# One Arginine and Its Neighbours: A Binder on a Bacterial Methyltransferase

Picture an arginine on the surface of a helix, its long side chain carrying a positive charge out to where a partner could meet it. One turn earlier on the same helix sits a tyrosine. Close by, a proline leads into a short, largely nonpolar strand. That is the heart of today's site.

The target is ribosomal RNA small subunit methyltransferase I, a bacterial enzyme that methylates the RNA of the small ribosomal subunit. The binder is a single small protein of 81 residues. Every structure and every outcome I describe is computed; nobody has measured any of it.

Here is the target: MLYIVATPIGNLGEITYRAVETLKSADAILCEDTRRTAVLLERYGIKKPLVSYQKFSEKEKSGYIADRLESGENLALVSDAGMPMVSDPGKILVDELIKRGLEYTVVSGPCAAINALVLSGQDTSAFCMCGFLPEKKSDRKRFMDRFRELTATLIFYSPPHNVRGDLEFLKAELGDRNASVVREISKLHEEVVRGNLADFPEFTVKGEFVIVVEGAKEKENALNALDVAEHVEKYIADGLGKMDAVKRVAADRSRPKSEIYAEYEKSIKKK

And here is the starting binder: MKYTRKELDLEEFKELAERLKDRPMPYIKFSPEELLEKAEKNKDVVSVSVLLDDDGNLADVSYFNKDGFPIANANDEDFLQ

Structure prediction before any mutation:
Amino acid sequence: MLYIVATPIGNLGEITYRAVETLKSADAILCEDTRRTAVLLERYGIKKPLVSYQKFSEKEKSGYIADRLESGENLALVSDAGMPMVSDPGKILVDELIKRGLEYTVVSGPCAAINALVLSGQDTSAFCMCGFLPEKKSDRKRFMDRFRELTATLIFYSPPHNVRGDLEFLKAELGDRNASVVREISKLHEEVVRGNLADFPEFTVKGEFVIVVEGAKEKENALNALDVAEHVEKYIADGLGKMDAVKRVAADRSRPKSEIYAEYEKSIKKK
Amino acid sequence: MKYTRKELDLEEFKELAERLKDRPMPYIKFSPEELLEKAEKNKDVVSVSVLLDDDGNLADVSYFNKDGFPIANANDEDFLQ
């Protein structure tokens, strides 16, 4: 079985008991950076083989892991920090495991994106993990086409060298939106700066950053400007039955279905 | 494919590397001699854990210090520099 194990993002004490137990019982631990992970394993007293996958293509990594799981090994997968596969593509691996009928599970633990979301003060009821902005400017606009109109809160990872430029780009693309910059999550100097993208406050540029941006505002339905009968007839023309069209108009206008129905019936009787 | 894991001291690893010198290395970029050289050049390394496939090919090498902690792996390119 493959165990996807979250590791600390800034405070060694935030590792879970289950994470330590899982790492101690695995046949091998798969990691990105051997030296960084070796420090953690020594800290927690874990004496298991450590294998770097950093140089593997996603296909090579997926095949290698799947082959070892088929041989009956129990493997643990960690990233350099936090929950594996949140900002990294892991779909090729998961697809291969499912294709071969191999089991995997997630051992709960730290996730910087979720910490940042809660710390931001932004709406947590719906959110989108957008990852890192592309380095190439021409790719950034196409990348933002996926997110610009989402009403959900948007979460971006940003390295310290890029964070000011990333904020300038997000200001240009998203405009007047509340945002937060969260740095050094779970560390001694954890800091949250909240403001608006249009005129964002100064902040310390040191450490790792997460940028959390307010989602787009809900657009008013342009059809609400029509007479109720015209609005209903638009949905009928689109293929809805009369009562389904009335129900849809009621939802669009946030009005009771019975009021819309009565208004529609009154309108068509004049004709 | 089945894998067999073995824990070896450096003398045992040297013997293994000699037996594998002419074998294919389908999993590891470095030769058995290069992997042995890394172990011998790093004074912190006292043992290895090796993984062998059904055909006897070397699939993985993890390097361990005197306290039993892992410190490097065969996939670490910088340990040959």
């Amino acid at each position: 079985m493959l165990y996807i194990v979250a590791t600390p993002i800034g405070n060694l004490g935030e590792i879970t008991y289950r994470a330590v137990e899982t790492l101690k019982s695995a046949d091998a631990i798969l990691c990105e950076d051997t030296r960084r992970t070796a420090v953690l394993l020594e800290r927690y007293g874990i004496k298991k083989p450590l294998v770097s996958y950093q140089k593997f293509s996603e296909k090579e990594k997926s095949g290698y892991i799947a082959d070892r799981l088929e041989s009956g090994e129990n493997l643990a997968l960690v990233s350099d920090a936090g929950m594996p596969m949140v900002s990294d593509p892991g779909k090729i691996l998961v697809d291969e495991l499912i294709k071969r009928g191999l089991e995997y599970t997630v051992v709960s633990g730290p996730c910087a994106a979720i910490n940042a979301l809660v710390l931001s003060g932004q709406d947590t009821s719906a959110f989108c993990m957008c990852g890192f902005l592309p380095e190439k400017k021409s790719d950034r606009k196409r990348f933002m086409d996926r997110f610009r109109e989402l009403t959900a809160t948007l979460i971006f990872y940003s390295p310290p060298h890029n964070v000011r430029g990333d904020l300038e780009f997000l200001k240009a693309e998203l405009g007047d939106r509340n945002a937060s910059v969260v740095r050094e999550i779970s560390k001694l100097h954890e800091e949250v700066v909240r403001g608006n993208l249009a005129d964002f406050p100064e902040f310390t540029v040191k450490g790792e950053f997460v940028i959390v941006v307010e989602g787009a505002k809900e657009k008013e339905n342009a059809l609400n400007a029509l007479d109720v009968a015209e609005h209903v007839e638009k949905y009928i023309a689109d293929g809805l039955g009369k009562m389904d069209a009335v129900k849809r108009v009621a939802a669009d206008r946030s009005r009771p279905k019975s009021e819309i129905y009565a208004e529609y019936e009154k309108s068509i009787k004049k004709k | 494919m089945k894998y067999t894991r073995k824990e070896l001291d450096l003398e045992e690893f040297k013997e293994l590397a000699e037996r594998l010198k002419d074998r294919p290395m389908p999993y590891i970029k470095f030769s058995p001699e290069e992997l042995l050289e890394k172990a011998e050049k790093n004074k912190d390394v006292v043992s290895v854990s090796v993984l062998l496939d059904d055909d006897g090919n070397l699939a993985d090498v993890s390097y361990f210090n005197k306290d039993g902690f892992p410190i490097a792996n065969a996939n670490d390119e910088d340990f040959l520099q």

The arginine is the target's R68, and the tyrosine is its Y64. The proline is P49, followed by L50, V51 and S52. In the starting model, the binder's D60 forms a salt bridge with R68, while its Y3 and L51 rest against the same residue. The binder's F64 and F69 cover the loop before the strand.

In each round, substitutions go into the working design, meaning the best one so far. Try to guess each result before I give it.

## Round 1: L to A at position 51, N to E at position 75

The variant with L to A at position 51 and N to E at position 75 is predicted to lose affinity. The working design stays as it is.

L51, on a binder strand, lies against the target's R68; A51 only grazes Y64. N75, in a loop, starts with a side-chain hydrogen bond to the backbone of S52, a backbone hydrogen bond to K55, and contact with F56. E75 trades all that for a salt bridge with K61. Elsewhere, the binder's D78 loses its salt bridge with R35. My inference is that one new charge pair doesn't repay the lost contacts, though the round can't divide the blame between the two changes.

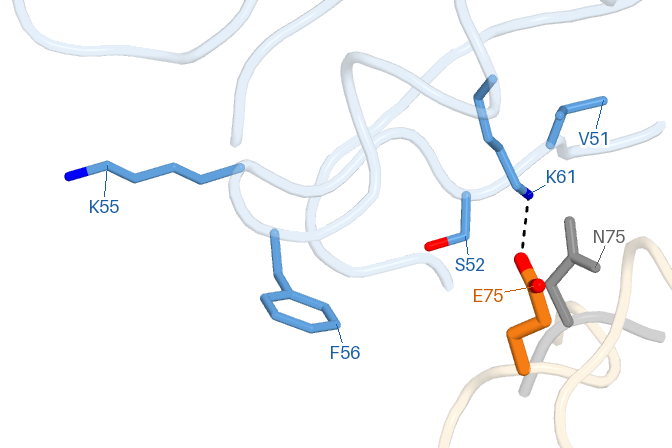
N to E at position 75 near the target's V51, S52, K55, F56 and K61, with the old side chain in gray, the new one in orange and the target's residues in blue. Throughout, dashed lines are the polar contacts of just the one model drawn; the text follows the consensus of the predictions, so the two can differ.

## Round 2: A to N at position 72

Judged against the working design, the variant with A to N at position 72 has a looser predicted hold on the target. It is set aside.

A72 sits on the binder's last strand, lightly touching the target's T34 and L50. N72 keeps no steady contact. Nearby, the binder's S62 loses its hydrogen bond to the backbone of L50, N73 no longer reaches V51, and N75 loses its bond to S52. Y27 does gain contact with Y64. Perhaps the larger, polar side chain simply fits poorly in this spot.

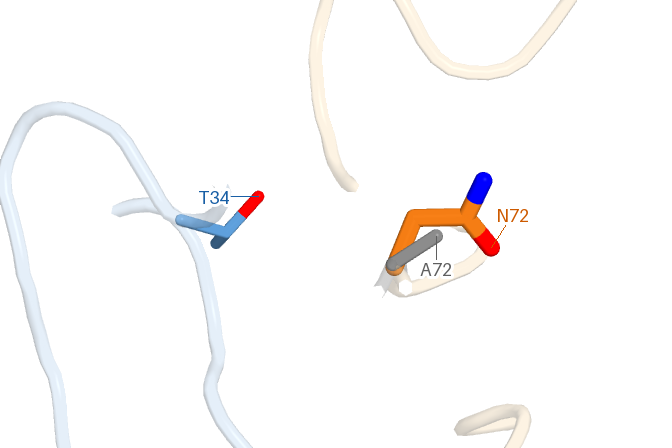
A to N at position 72, with the target's T34.

## Round 3: F to M at position 64, P to N at position 70

F to M at position 64 with P to N at position 70 likely makes a much looser binder than the working design, which stays put.

F64, on a strand, rests against the target's K48 and P49. P70, in a loop, sits against L50. With both replaced, the model doesn't settle on a believable placement, so there are no new contacts to read. The pair gives up an aromatic ring and a nonpolar one, which may be the trouble, but we can't tell which loss matters more.

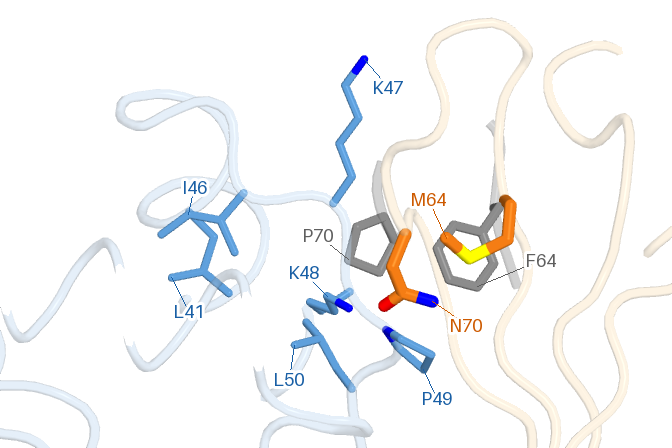
F to M at position 64 and P to N at position 70, near the target's L41, I46, K47, K48, P49 and L50.

## Round 4: N to T at position 73

For N to T at position 73, the affinity call is up: a better predicted binder. This one becomes the working design.

Position 73 is on the binder's last strand, facing the target's L50 and V51. T73 keeps the side-chain hydrogen bond to the backbone of L50, still touches both residues, and adds S52. The binder's Y27 also meets Y64 now, although N75 loses its bond to S52. A likely reason is that T has a methyl group for nonpolar contact while keeping a hydroxyl for the hydrogen bond.

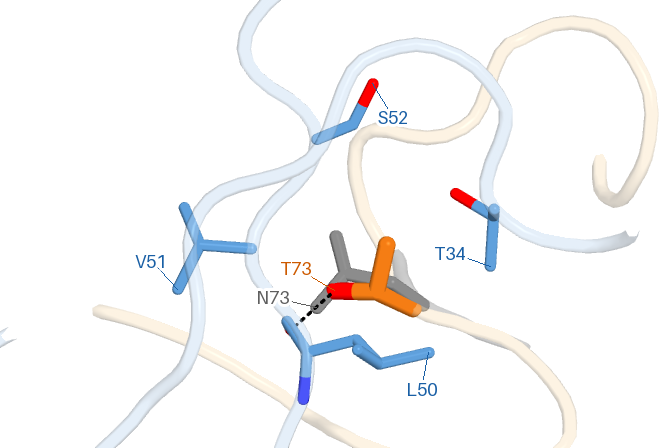
N to T at position 73, near the target's T34, L50, V51 and S52.

## Round 5: Y to E at position 3, F to Y at position 69

The variant with Y to E at position 3 and F to Y at position 69 is predicted to lose a great deal of affinity. We keep the working design.

Y3, in a loop near the start of the binder, lies against the target's R68 and S71. F69, in another loop, covers E42, G45, I46 and K47. The variant has no trustworthy placement, so the new contacts are unknown. E3 could in principle attract R68, but it has no aromatic ring; Y69 still has one. That makes position 3 the natural suspect, and no more than a suspect for now.

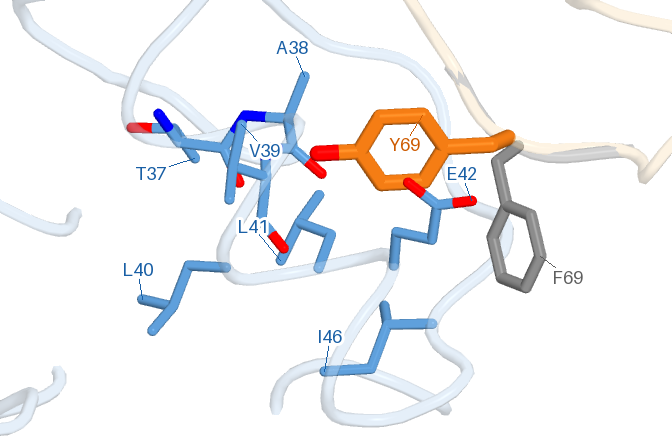
F to Y at position 69, with the variant laid onto the earlier design's pose, near the target's T37, A38, V39, L40, L41, E42 and I46.

## Round 6: Y to E at position 27, A to I at position 59

Judged against the working design, the variant with Y to E at position 27 and A to I at position 59 should hold the target less firmly. It goes no further.

Both binder positions meet the target's Y64, and both still do afterwards. What disappears is the backbone hydrogen bond from position 59 to Y64. The other difference is chemical: E27 brings charge where Y27 brought an aromatic ring, probably a poorer match for a tyrosine. The two changes remain tangled.

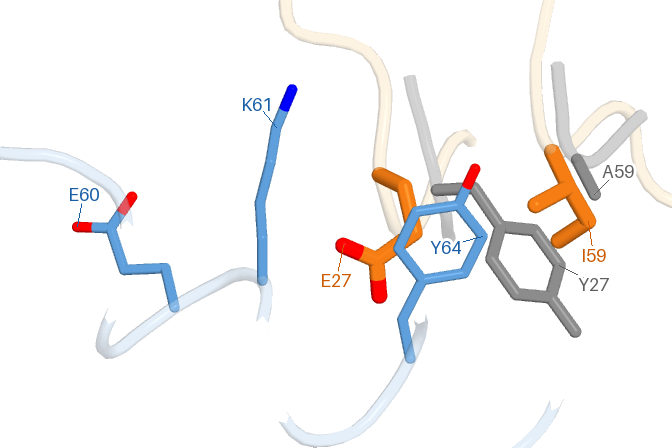
Y to E at position 27 and A to I at position 59, near the target's E60, K61 and Y64.

## Round 7: A to M at position 59, S to T at position 62

A to M at position 59 with S to T at position 62 likely makes a tighter binder than the working design, and so replaces it.

M59 touches the target's Y64 but, like I59 before it, lacks the backbone hydrogen bond. Losing that bond is therefore not decisive on its own. T62, on the same strand, keeps everything S62 had: contact with P49 and a side-chain hydrogen bond to the backbone of L50. The added nonpolar bulk of M and T may help, but the gain belongs to the pair.

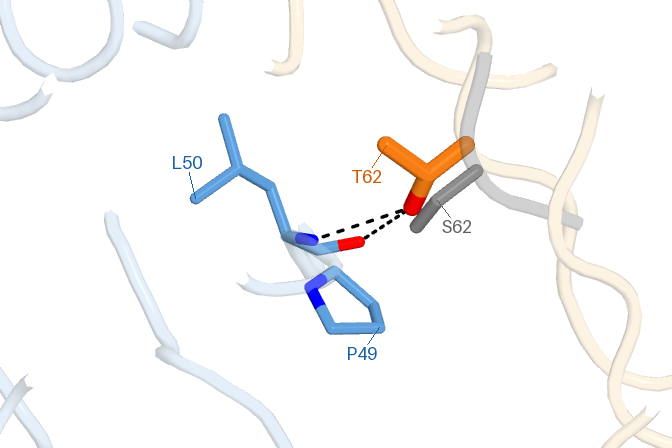
S to T at position 62, near the target's P49 and L50.

## Round 8: Y to L at position 27, L to Q at position 51

Y to L at position 27 together with L to Q at position 51 brings the affinity call down, a plain predicted loss. The working design stands.

L27 still touches the target's Y64 and adds E60. Q51 leaves R68 and forms a hydrogen bond with E73 instead. Y3 and D60 of the binder even gain hydrogen bonds, to D67 and Y64. So the contact list alone doesn't explain the drop. One possibility is that the lost aromatic ring at 27 and the lost nonpolar side chain at 51 cost more than the new polar contacts return.

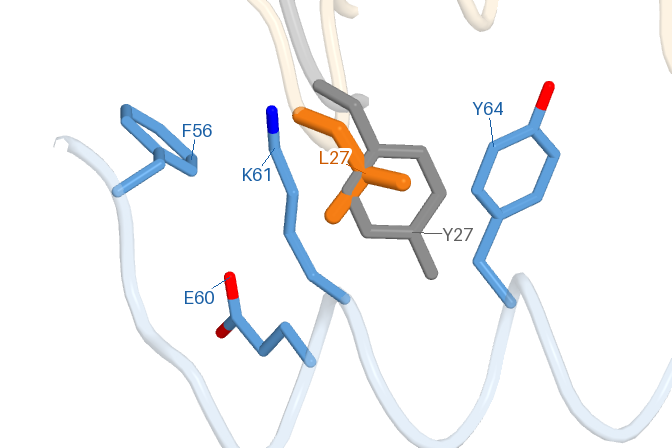
Y to L at position 27, near the target's F56, E60, K61 and Y64.

## Round 9: N to H at position 42

The variant with N to H at position 42 is predicted to keep its affinity. With nothing gained, the working design carries on unchanged.

This binder loop has no steady contact with the target before or after, which fits a flat result.

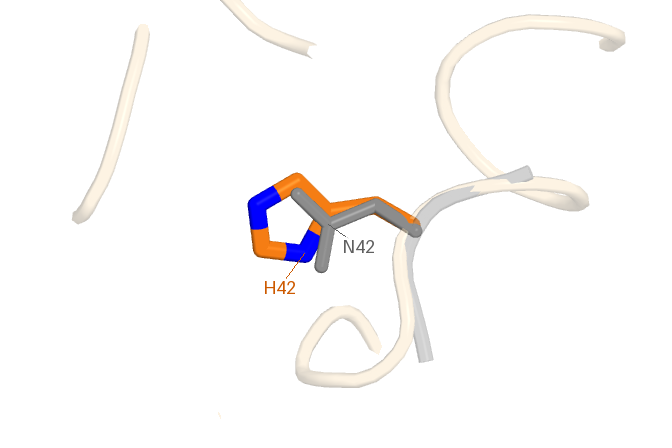
N to H at position 42, with no target residue close enough to be drawn.

## Round 10: R to A at position 5

Judged against the working design, the variant with R to A at position 5 has a looser predicted hold. It is dropped.

This is a nice puzzle. The binder's R5 sits close to the target's R68, positive near positive, so removing it might sound helpful. But R5 also lies against P49, and A5 reaches nothing steadily. The binder's D60 loses its salt bridge with R68 too. The likely lesson is that the long side chain's contact is worth more than relief from the like charge.

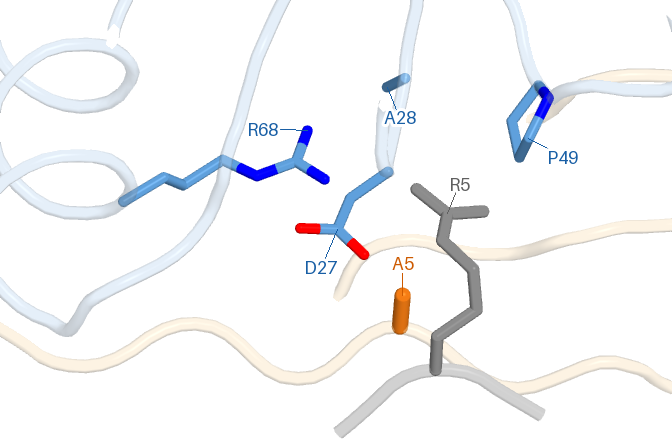
R to A at position 5, near the target's D27, A28, P49 and R68.

## Round 11: L to W at position 51, P to F at position 70

L to W at position 51 with P to F at position 70 likely makes a far looser binder than the working design, which remains in place.

L51 had been resting against the target's R68, and P70 against L50. Once again the model finds no dependable placement, so we can't see what the new rings do. Both substitutions add considerable bulk, and crowding is a reasonable guess for either or both.

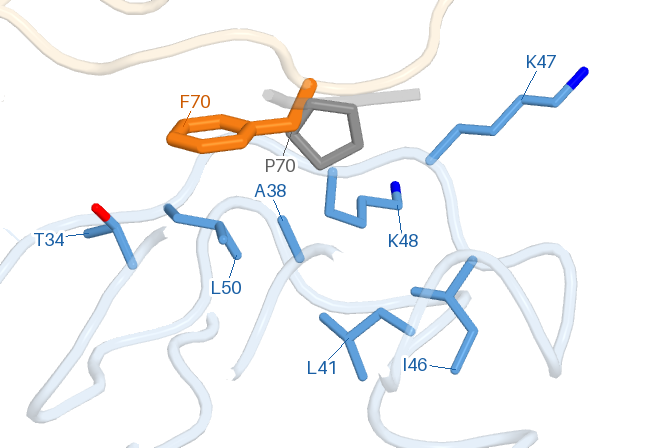
P to F at position 70, near the target's T34, A38, L41, I46, K47, K48 and L50.

## Round 12: Y to Q at position 3, R to D at position 5

With Y to Q at position 3 and R to D at position 5, the affinity call is sharply down. The working design is kept.

By now the binder's Y3 touches the target's Y64, D67, R68 and S71. Q3 manages only faint contact with Y64 and E73. D5, meanwhile, looks good on paper: it still meets P49 and forms a salt bridge with R68. But D60 gives up its own bridge to R68, turning to K61 and the backbone of S52. The lost ring at position 3 is the likeliest cost, though the pair is never separated.

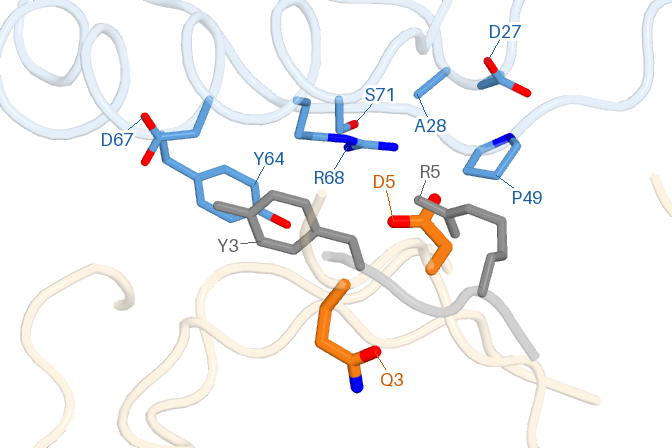
Y to Q at position 3 and R to D at position 5, near the target's D27, A28, P49, Y64, D67, R68 and S71.

## Round 13: F to Y at position 69

The variant with F to Y at position 69, now on its own, is predicted to keep its affinity. The working design retains F69.

Y69 covers the same target residues as F69: E42, G45, I46 and K47. The aromatic ring is probably what counts, and the extra hydroxyl changes little. This also sharpens our suspicion about Round 5, where the heavy loss now points more towards E at position 3.

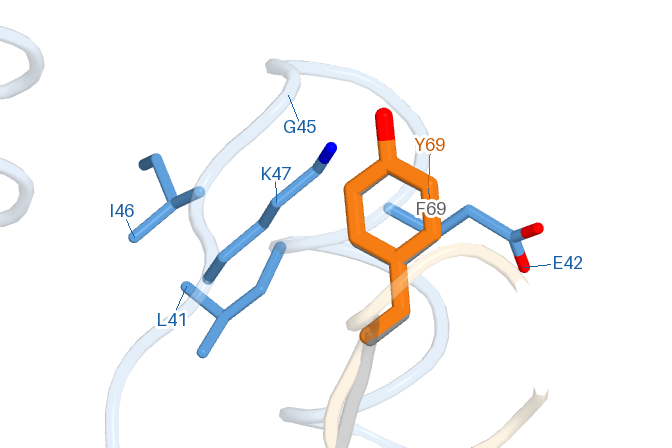
F to Y at position 69, near the target's L41, E42, G45, I46 and K47.

## Round 14: E to L at position 40, A to G at position 74

E to L at position 40 with A to G at position 74 likely makes a tighter binder than the working design, and takes its place.

Position 40 is on a binder helix and 74 is in a loop. Neither has a steady contact with the target, before or after, and the only other change is that Y3 loses D67. The contacts don't explain this gain, and we can't say which substitution brings it.

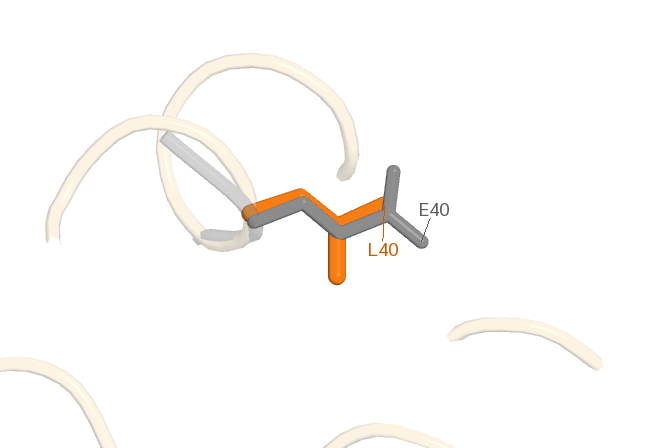
E to L at position 40, with no target residue close enough to be drawn.

## Round 15: L to F at position 80

Judged against the working design, the variant with L to F at position 80 should hold the target neither more nor less firmly. The working design keeps L80.

This is the binder's second-to-last residue, and neither side chain makes steady contact with the target.

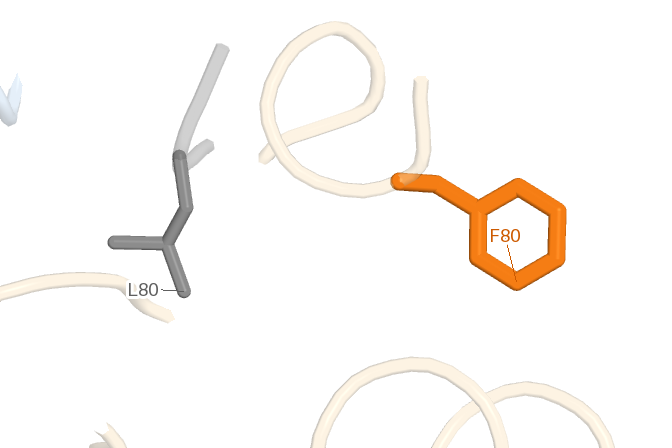
L to F at position 80, with the old binder laid onto the new pose and no target residue close enough to be drawn.

## The design we end with

The overall best is the design from Round 14, carrying T73, M59, T62, L40 and G74. It is predicted to bind far better than the starting binder.

Its sequence: MKYTRKELDLEEFKELAERLKDRPMPYIKFSPEELLEKALKNKDVVSVSVLLDDDGNLMDVTYFNKDGFPIATGNDEDFLQ

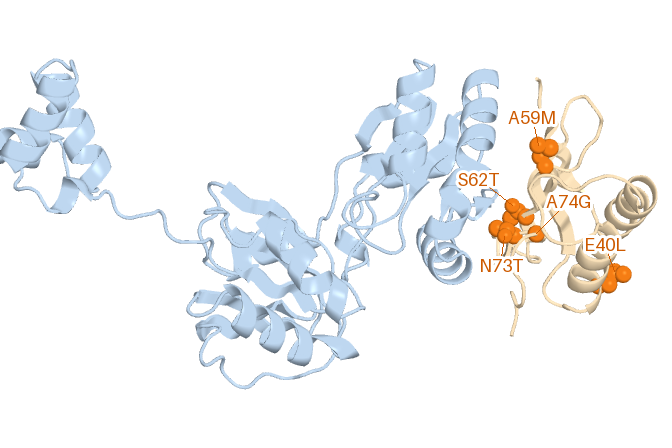
The whole final complex, with the target in pale blue, the binder in pale orange, and the side chains that differ from the start as orange spheres.

## What this target wants from a binder

Around the target's Y64 and R68, the predictions favor an aromatic side chain at binder position 3. Both replacements there, E and Q, came with heavy losses, though always alongside another change. Y27 looks similar: E and L both did worse, again in company. At position 51, a mid-sized nonpolar L seems best, since A, Q and W all fell short in paired rounds. At 59, M did well alongside T62, while I did not alongside E27.

D60 deserves to stay as the acidic partner for R68, although no round tests it directly. R5 is worth keeping for its reach to P49, despite the like charge nearby.

Along the target's strand, T suits position 73, and position 62 wants a small hydroxyl side chain, S or T. Position 72 prefers A to N. Over the loop before the strand, keep an aromatic at 69, where F and Y come out equal. Keep F64 and P70 as well, with more doubt, because they changed only in pairs.

What should you avoid? Giving up rings or nonpolar contacts for a single new polar one, and forcing large rings into positions 51 and 70. And stay humble about places that never touch the target: 42 and 80 hardly matter in these predictions, yet 40 and 74 together seem to help, for reasons the contacts don't show.